Q: What is the target?

A: It is a response regulator from Pelagibacterium, or possibly one domain of it. The site spans helices and neighboring loops, where a three-helix minibinder of 66 residues is modelled.

Q: Here is the target sequence: MPRQYEDPTRECILVAEDEYLIALGLRQAVLDHGARPIGPFAQVDEALAVLDGRQRVDGAILDINIAGRPVFPVARRLEELGVTFVFATGYDHWTIPRGHAGVERFEKPIDPHAVVSGLLAQLRACAPRGAERERPA

And here is the starting binder: QEIARLSRRRRRRIRRFARYLYRSRRRRGRGSAFPRFLREAILLAESPEQRAQVELVRRTFEELAA

Co-folded model of the target and the binder:
Amino acid sequence: MPRQYEDPTRECILVAEDEYLIALGLRQAVLDHGARPIGPFAQVDEALAVLDGRQRVDGAILDINIAGRPVFPVARRLEELGVTFVFATGYDHWTIPRGHAGVERFEKPIDPHAVVSGLLAQLRACAPRGAERERPA
Amino acid sequence: QEIARLSRRRRRRIRRFARYLYRSRRRRGRGSAFPRFLREAILLAESPEQRAQVELVRRTFEELAA
Repeated sequence: MPRQYEDPTRECILVAEDEYLIALGLRQAVLDHGARPIGPFAQVDEALAVLDGRQRVDGAILDINIAGRPVFPVARRLEELGVTFVFATGYDHWTIPRGHAGVERFEKPIDPHAVVSGLLAQLRACAPRGAERERPA
Repeated sequence: QEIARLSRRRRRRIRRFARYLYRSRRRRGRGSAFPRFLREAILLAESPEQRAQVELVRRTFEELAA
């Protein structure tokens, strides 16, 4: 079996974005950070189908408006799966629901590198560290 | 010209994206002009609109580098 797809330490990053240049830039930025892009998906239903399938997804980058539809069904599914994600939002007026108010948001115009760096920093900050507890107050 | 196919609003957004991307890359010391993914976007473009978007980014980069 080819070894290149057997690296379990590479984060699999779902990208839901329908703007051509931004989608390609995000995909390349994911690759440049040593992670694996899933997508980009230009339709909400495509992203949902992946999340309901067998594809491992470790993190996600979501545009709030994908082809005229709000991305929040995808965000809800990611929360149900315990998958960390960020929003890339811009020129539209969609209000982020209160249940997602704590999700990191990058406002367009974006640099795809900054978005991917921000997501990966969150993913890597969740890794367990050595125990430090123990001293009673 | 293919750029004329884009609406005024679309051109404004793409130029804003291009300027932001150019300056962000310069701040990080990337130095070189046109990102590789945009060269690939030219090759992968399947519509005149997609081609026009890439061309507008390229022109914007050239203007900023001049």

How do they meet?

A: Binder helix 1 lies along target I22, Y91, P109, I110, D111 and H113. Helices 2 and 3 cover target Y20, L21, L24, G25 and Q28. Every structure and outcome here comes from a computer prediction, with nothing measured in a lab. Each trial is compared with its parent, the best design so far.

Q: The first trial makes the replacements R25S and L44Q. Binder R25 in helix 1 only grazes target D111, as L44 in helix 2 does target Y20. What happens?

A: The variant is predicted to bind worse. It has no reliable placement on the target, and those faint original contacts do not explain why.

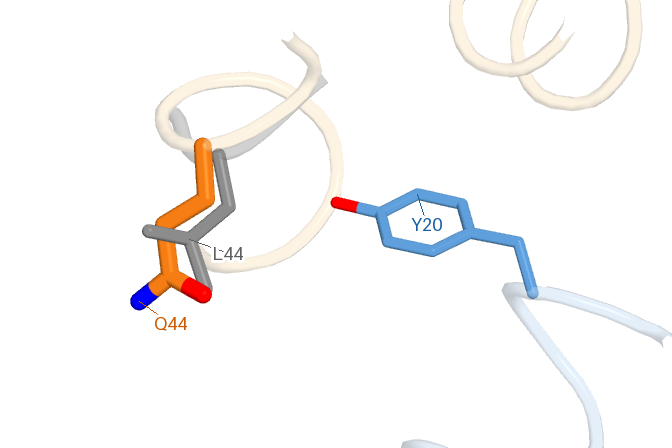
L44Q is shown beside target Y20, with the old side chain gray, the new one orange and the target residue blue. These views use one predicted model apiece and draw its polar contacts as dashes; the text follows the consensus of the predictions, so the two can differ.

Q: What about F17Y with A41D? In helix 1, F17 rests on target I22. In helix 2, A41 sits against target Y20 and hydrogen-bonds to it through the backbone.

A: The pair is expected to reduce affinity. No dependable pose emerges. Burying a charge against the target's tyrosine may be costly, but neither replacement is tested alone.

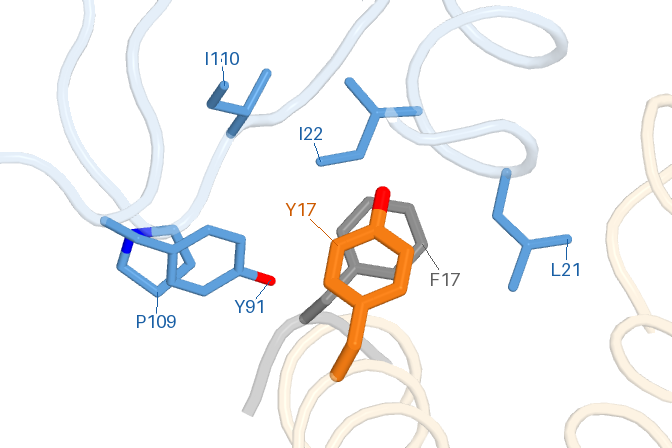
F17Y is shown among target L21, I22, Y91, P109 and I110.

Q: Trial 3 combines R13F and Y20F in helix 1. Binder R13 leans on target Y91, and binder Y20 covers target P109, I110 and D111.

A: This design is predicted to bind worse. F13 meets target I22 and Y91, but F20 only brushes target I110. Although contacts form elsewhere, binder S24 and R28 lose their hydrogen bond and salt bridge to target D111, which may outweigh the gains.

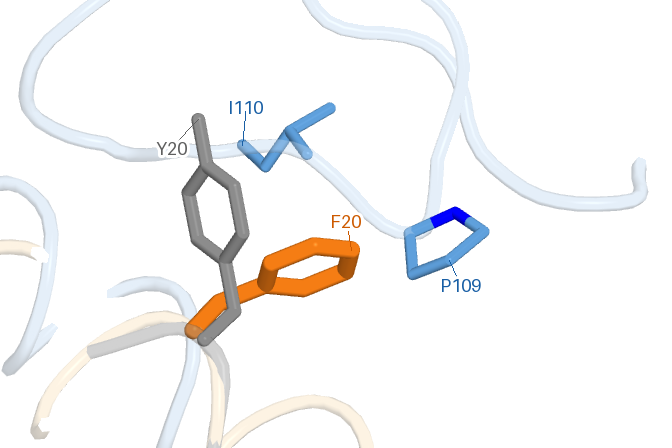
Y20F is shown near target P109 and I110, with the old binder laid onto the new pose.

Q: And S24Y, R25F and L44E together? S24 in helix 1 hydrogen-bonds to target D111, while R25 and L44 skim target D111 and Y20, respectively.

A: They are expected to reduce affinity, and the pose is too uncertain to read. A bulky tyrosine may be unable to reproduce serine's short hydrogen bond, though any of the three could contribute.

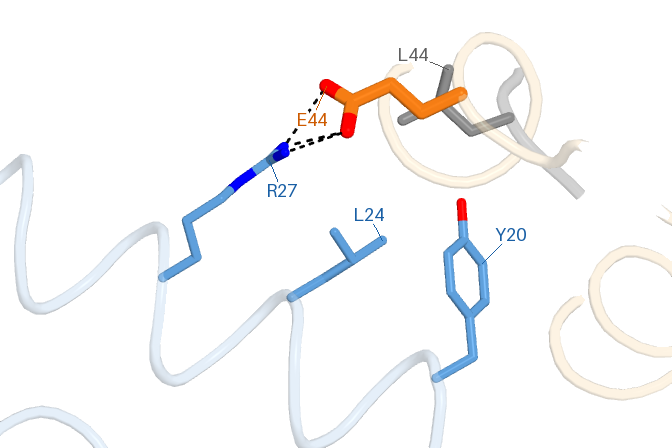
L44E is shown with target Y20, L24 and R27.

Q: Trial 5 puts F37L and L38V into helix 2. F37 lies over target L24, G25 and Q28, and L38 just reaches target L21.

A: The result is predicted to bind worse, with no trustworthy placement. Glycine leaves a hollow on a helix surface, and a ring plausibly covers the one at target G25 better than leucine does.

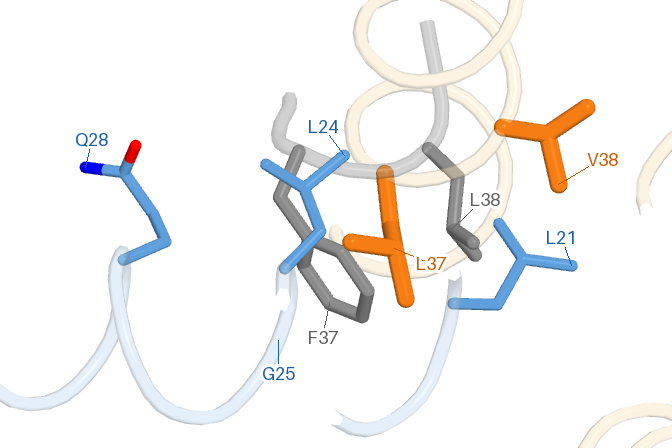
F37L and L38V are shown with target L21, L24, G25 and Q28.

Q: What of R10Q, E40D and V57F, one in each helix? R10 has no lasting target contact, E40 grazes target Q28, and V57 grazes target L21.

A: This combination is predicted to bind far better and becomes the parent. D40 forms a salt bridge with target R27, F57 settles on target L21, and Q10 still has no steady partner. Binder F17 also gains target L21 and P112, and binder L21 meets target D111. Charge pairing and fuller burial of the target's leucine are both likely contributors, but their shares cannot be separated.

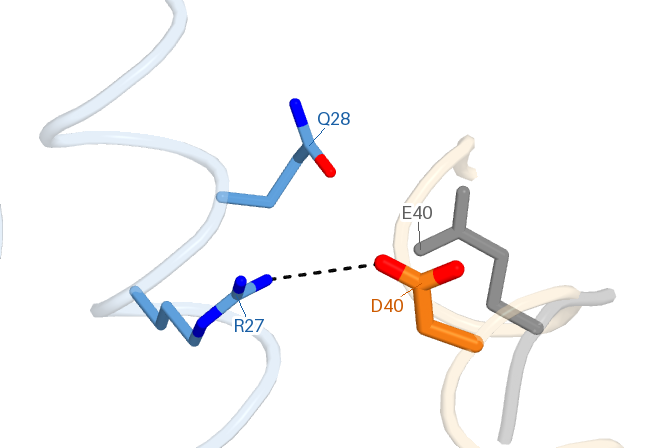
E40D is shown with target R27 and Q28.

Q: Trial 7 makes R13M, R16Q and A45L. In this parent, R13 forms salt bridges with target E19 and D92, and both it and its helix 1 neighbor R16 touch target Y91. The backbone of loop residue A45 hydrogen-bonds to target Y20.

A: These are expected to reduce affinity greatly. M13 touches target E19 and I22 but has no charge to pair, Q16 stays on target Y91, and L45 loses the backbone bond. The bridge from binder D40 to target R27 also goes. Losing these polar links probably explains the drop.

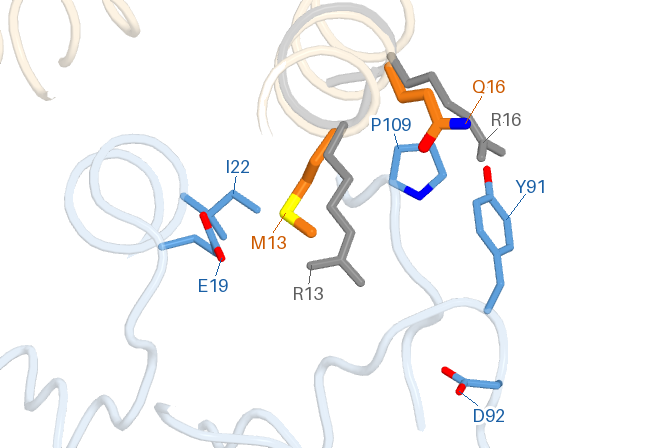
R13M and R16Q are shown with target E19, I22, Y91, D92 and P109.

Q: How about F17H, R28F and Q53H? F17 nestles among target L21, I22 and P112, R28 in helix 1 pairs with target D111, and Q53 in helix 3 rests on target L21.

A: That variant is predicted to bind far worse. The binder shifts: H17 exchanges target P112 for E19, F28 touches target D111 without a salt bridge, and H53 moves to target E19 and Y20, bonding to the latter's backbone. Binder R13 loses its bridge to target E19. A polar ring on a hydrophobic patch and the lost charge pairs may both hurt.

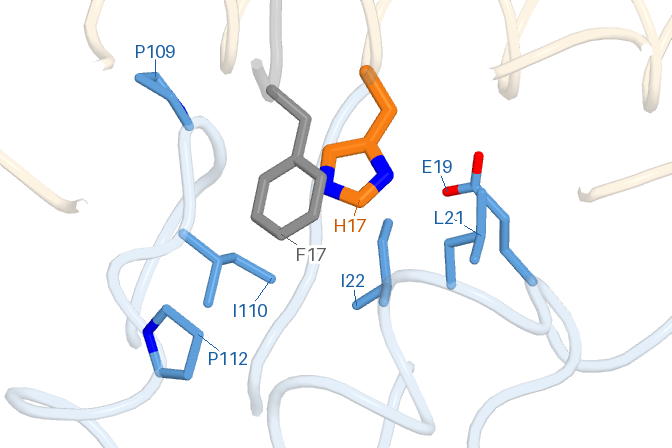
F17H is shown with target E19, L21, I22, P109, I110 and P112.

Q: Trial 9 has R13Q, F37Y and F57Y. R13 bridges to target E19 and D92, F37 covers target L21, L24, G25 and Q28, and F57 lies on target L21.

A: The set is expected to reduce affinity sharply. Without a credible pose, the cause is a guess: it removes a paired charge and adds hydroxyls where they may lack partners.

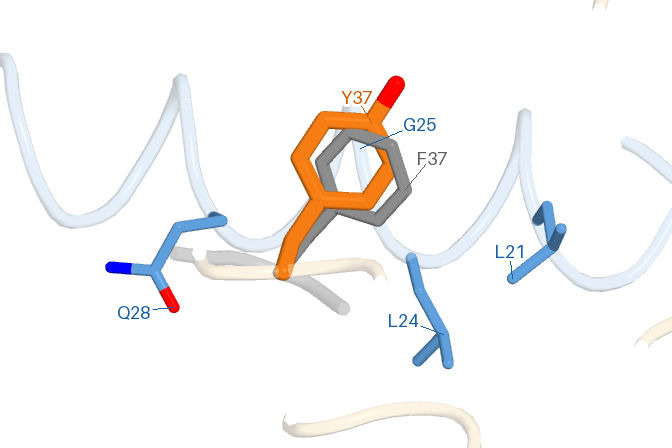
F37Y is shown with target L21, L24, G25 and Q28.

Q: What follows from F17Y, Y20V and Q53W? F17 contacts target L21, I22 and P112, binder Y20 spans target P109 to D111, and Q53 touches target L21.

A: Predicted affinity is about unchanged, so the parent stays. Y17 keeps its packing and hydrogen-bonds to the backbone of target L21, V20 touches target P109 and D111, and W53 covers target Y20 and L21. Binder R27 takes over from R28 in pairing with target D111. Much the same surface stays covered, which may explain the tie.

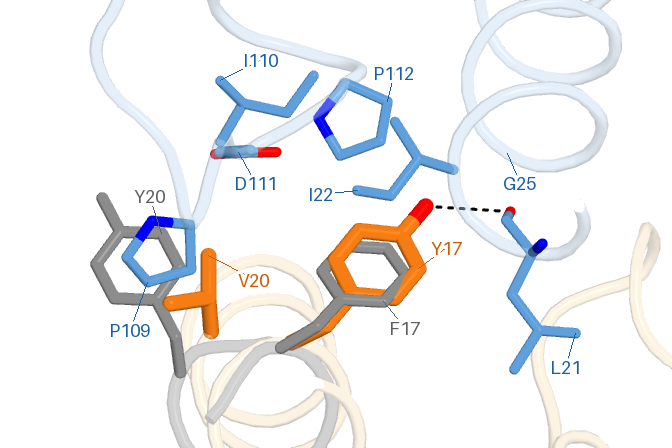
F17Y and Y20V are shown with target L21, I22, G25 and P109 through P112.

Q: Trial 11 pairs Y20V with L44E. Binder Y20 again spans target P109 to D111, while L44 only skims target Y20 and L24.

A: This pair is expected to enhance affinity, and both replacements pass into the new parent. E44 joins D40 in bridging to target R27, and V20 sits on target P109 and D111. Binder I14, R16 and L21 gain target L21, P109 and P112, respectively, though R28 loses its salt bridge. Since Y20V also appeared in the tie, the new charge pair is a plausible cause. Still, it is not isolated, and L44E was part of a losing set in trial 4.

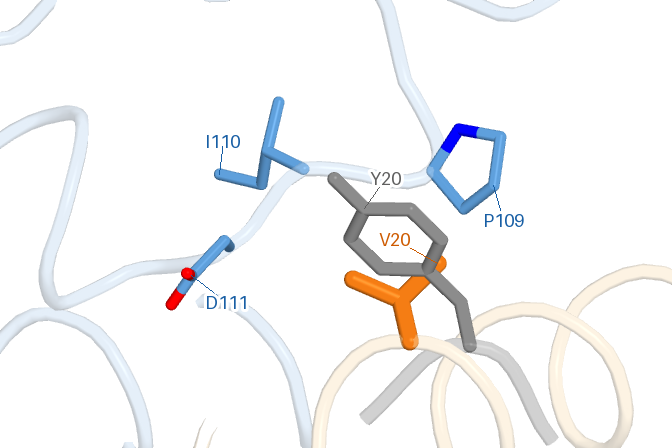
Y20V is shown with target P109, I110 and D111.

Q: And R16A with S24Y? R16 now leans on target P109, and S24 hydrogen-bonds to target D111.

A: The design is predicted to bind much worse. A16 still touches target P109, but Y24 gives up the hydrogen bond and lies on target H113. Binder R27 loses its bridge to target D111, and R28 leaves target H113. The large ring probably disrupts this polar cluster.

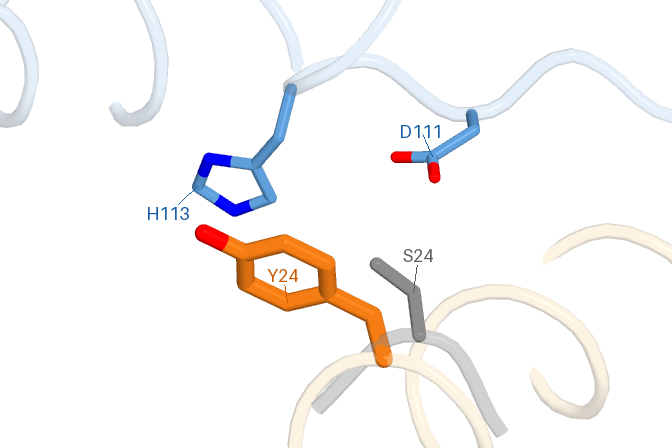
S24Y is shown with target D111 and H113.

Q: Trial 13 makes R28V, A41W and Q53G. R28 rests on target H113, A41 packs against and bonds to target Y20, and Q53 meets target L21.

A: Together they are expected to reduce affinity greatly, leaving no reliable pose. Tryptophan may not fit where alanine sits so close to the target, and glycine may loosen helix 3.

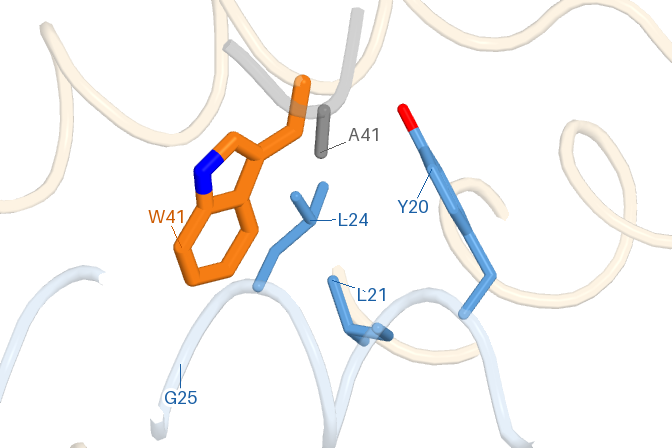
A41W is shown with target Y20, L21, L24 and G25.

Q: What about F17L, R28W and R36S? F17 contacts target L21, I22 and P112, R28 touches target H113, and R36 in helix 2 lies against target Q28.

A: This variant is predicted to bind far worse. L17 keeps target L21 and I22 but misses P112, W28 stays on target H113, and S36 scarcely reaches target Q28. Thinner packing from the two smaller side chains is a likely reason.

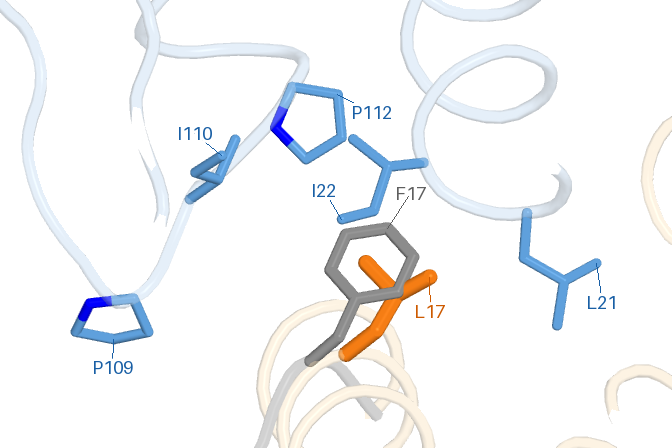
F17L is shown with target L21, I22, P109, I110 and P112.

Q: Trial 15 brings S24E and A45G. S24 hydrogen-bonds to target D111, as the A45 backbone does to target Y20.

A: These replacements are expected to reduce affinity by a wide margin. G45 keeps the backbone bond, but E24 puts a negative charge beside target D111, which loses its bridge to binder R27. Repulsion between the acids is the likeliest explanation.

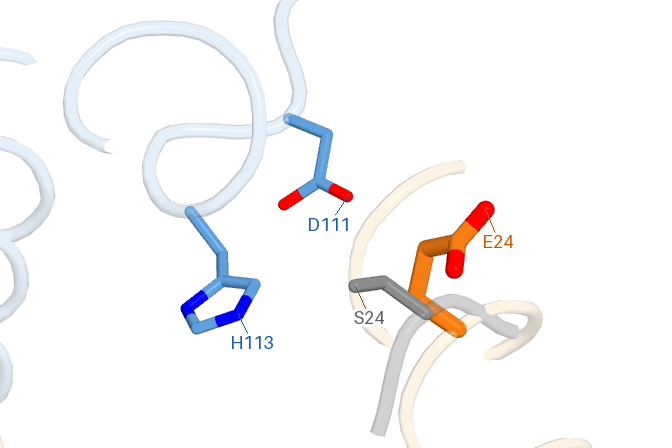
S24E is shown with target D111 and H113.

Q: How do F17T, G29M and R36Y fare? F17 sits among target L21, I22 and P112, loop residue G29 has no regular partner, and R36 touches target Q28.

A: With them, the design is predicted to bind far worse. The pose moves, and T17 hydrogen-bonds to target E19 while keeping only I22 of its old patch. Neither M29 nor Y36 holds a contact, and binder I14, R16 and V20 lose packing. Threonine may be too small and polar to anchor helix 1.

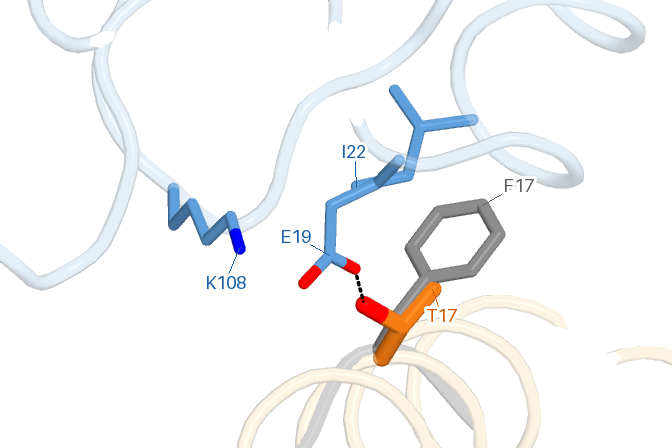
F17T is shown near target E19, I22 and K108, with the old binder laid onto the new pose.

Q: Trial 17 combines L21Y and F57S. Binder L21 in helix 1 rests on target P112, and F57 on target L21.

A: The pair is expected to reduce affinity. Y21 still meets target P112, but S57 hardly reaches target L21, and binder I14 loses it too. Uncovering that leucine probably accounts for the loss.

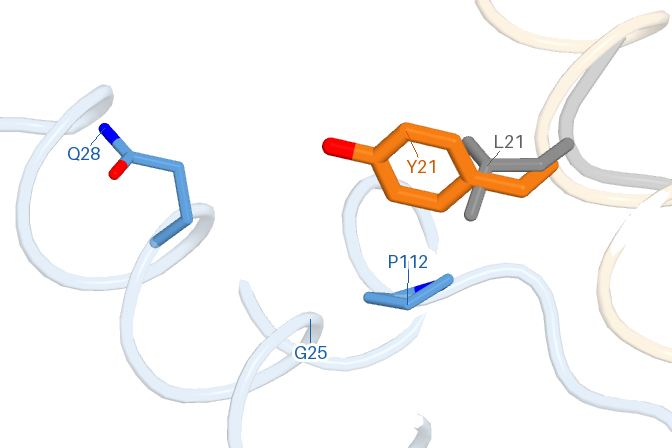
L21Y is shown with target G25, Q28 and P112.

Q: Which design comes out best?

A: The one from trial 11, which carries R10Q, Y20V, E40D, L44E and V57F. Its interface is modelled with confidence, and it is predicted to bind far better than the start. Its sequence is: QEIARLSRRQRRRIRRFARVLYRSRRRRGRGSAFPRFLRDAILEAESPEQRAQVELFRRTFEELAA

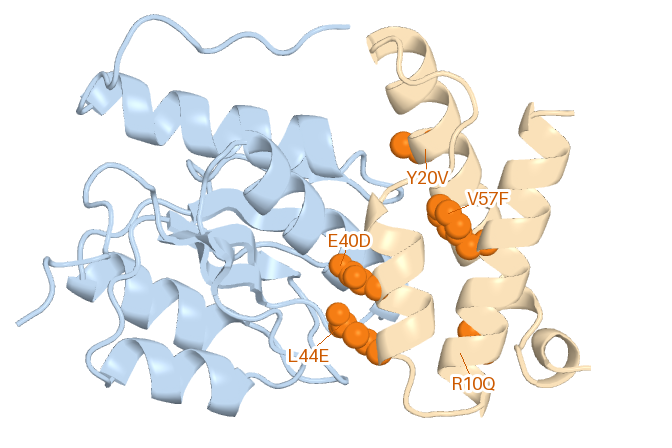
The whole final complex is shown with the target pale blue, the binder pale orange and the side chains that differ from the start as orange spheres.

Q: So what does this target want from a binder?

A: Because replacements came in groups, the lessons for single positions are inferences. The predictions favor a hydrophobic center: phenylalanine, or perhaps tyrosine, at binder position 17 against target L21, I22 and P112, phenylalanine at 37 over target L24, G25 and Q28, and phenylalanine at 57 on target L21. Valine suffices at binder position 20, and alanines at 41 and 45 let the backbone approach target Y20.

Around that center, they favor complementary polar groups: acids at binder positions 40 and 44 for target R27, arginine at 13 for target E19, and serine at 24 with arginine at 27 for target D111. They disfavor bulk or negative charge at binder positions 24 and 41, smaller side chains at 17, 37 and 57, and removing the positive charge at 13.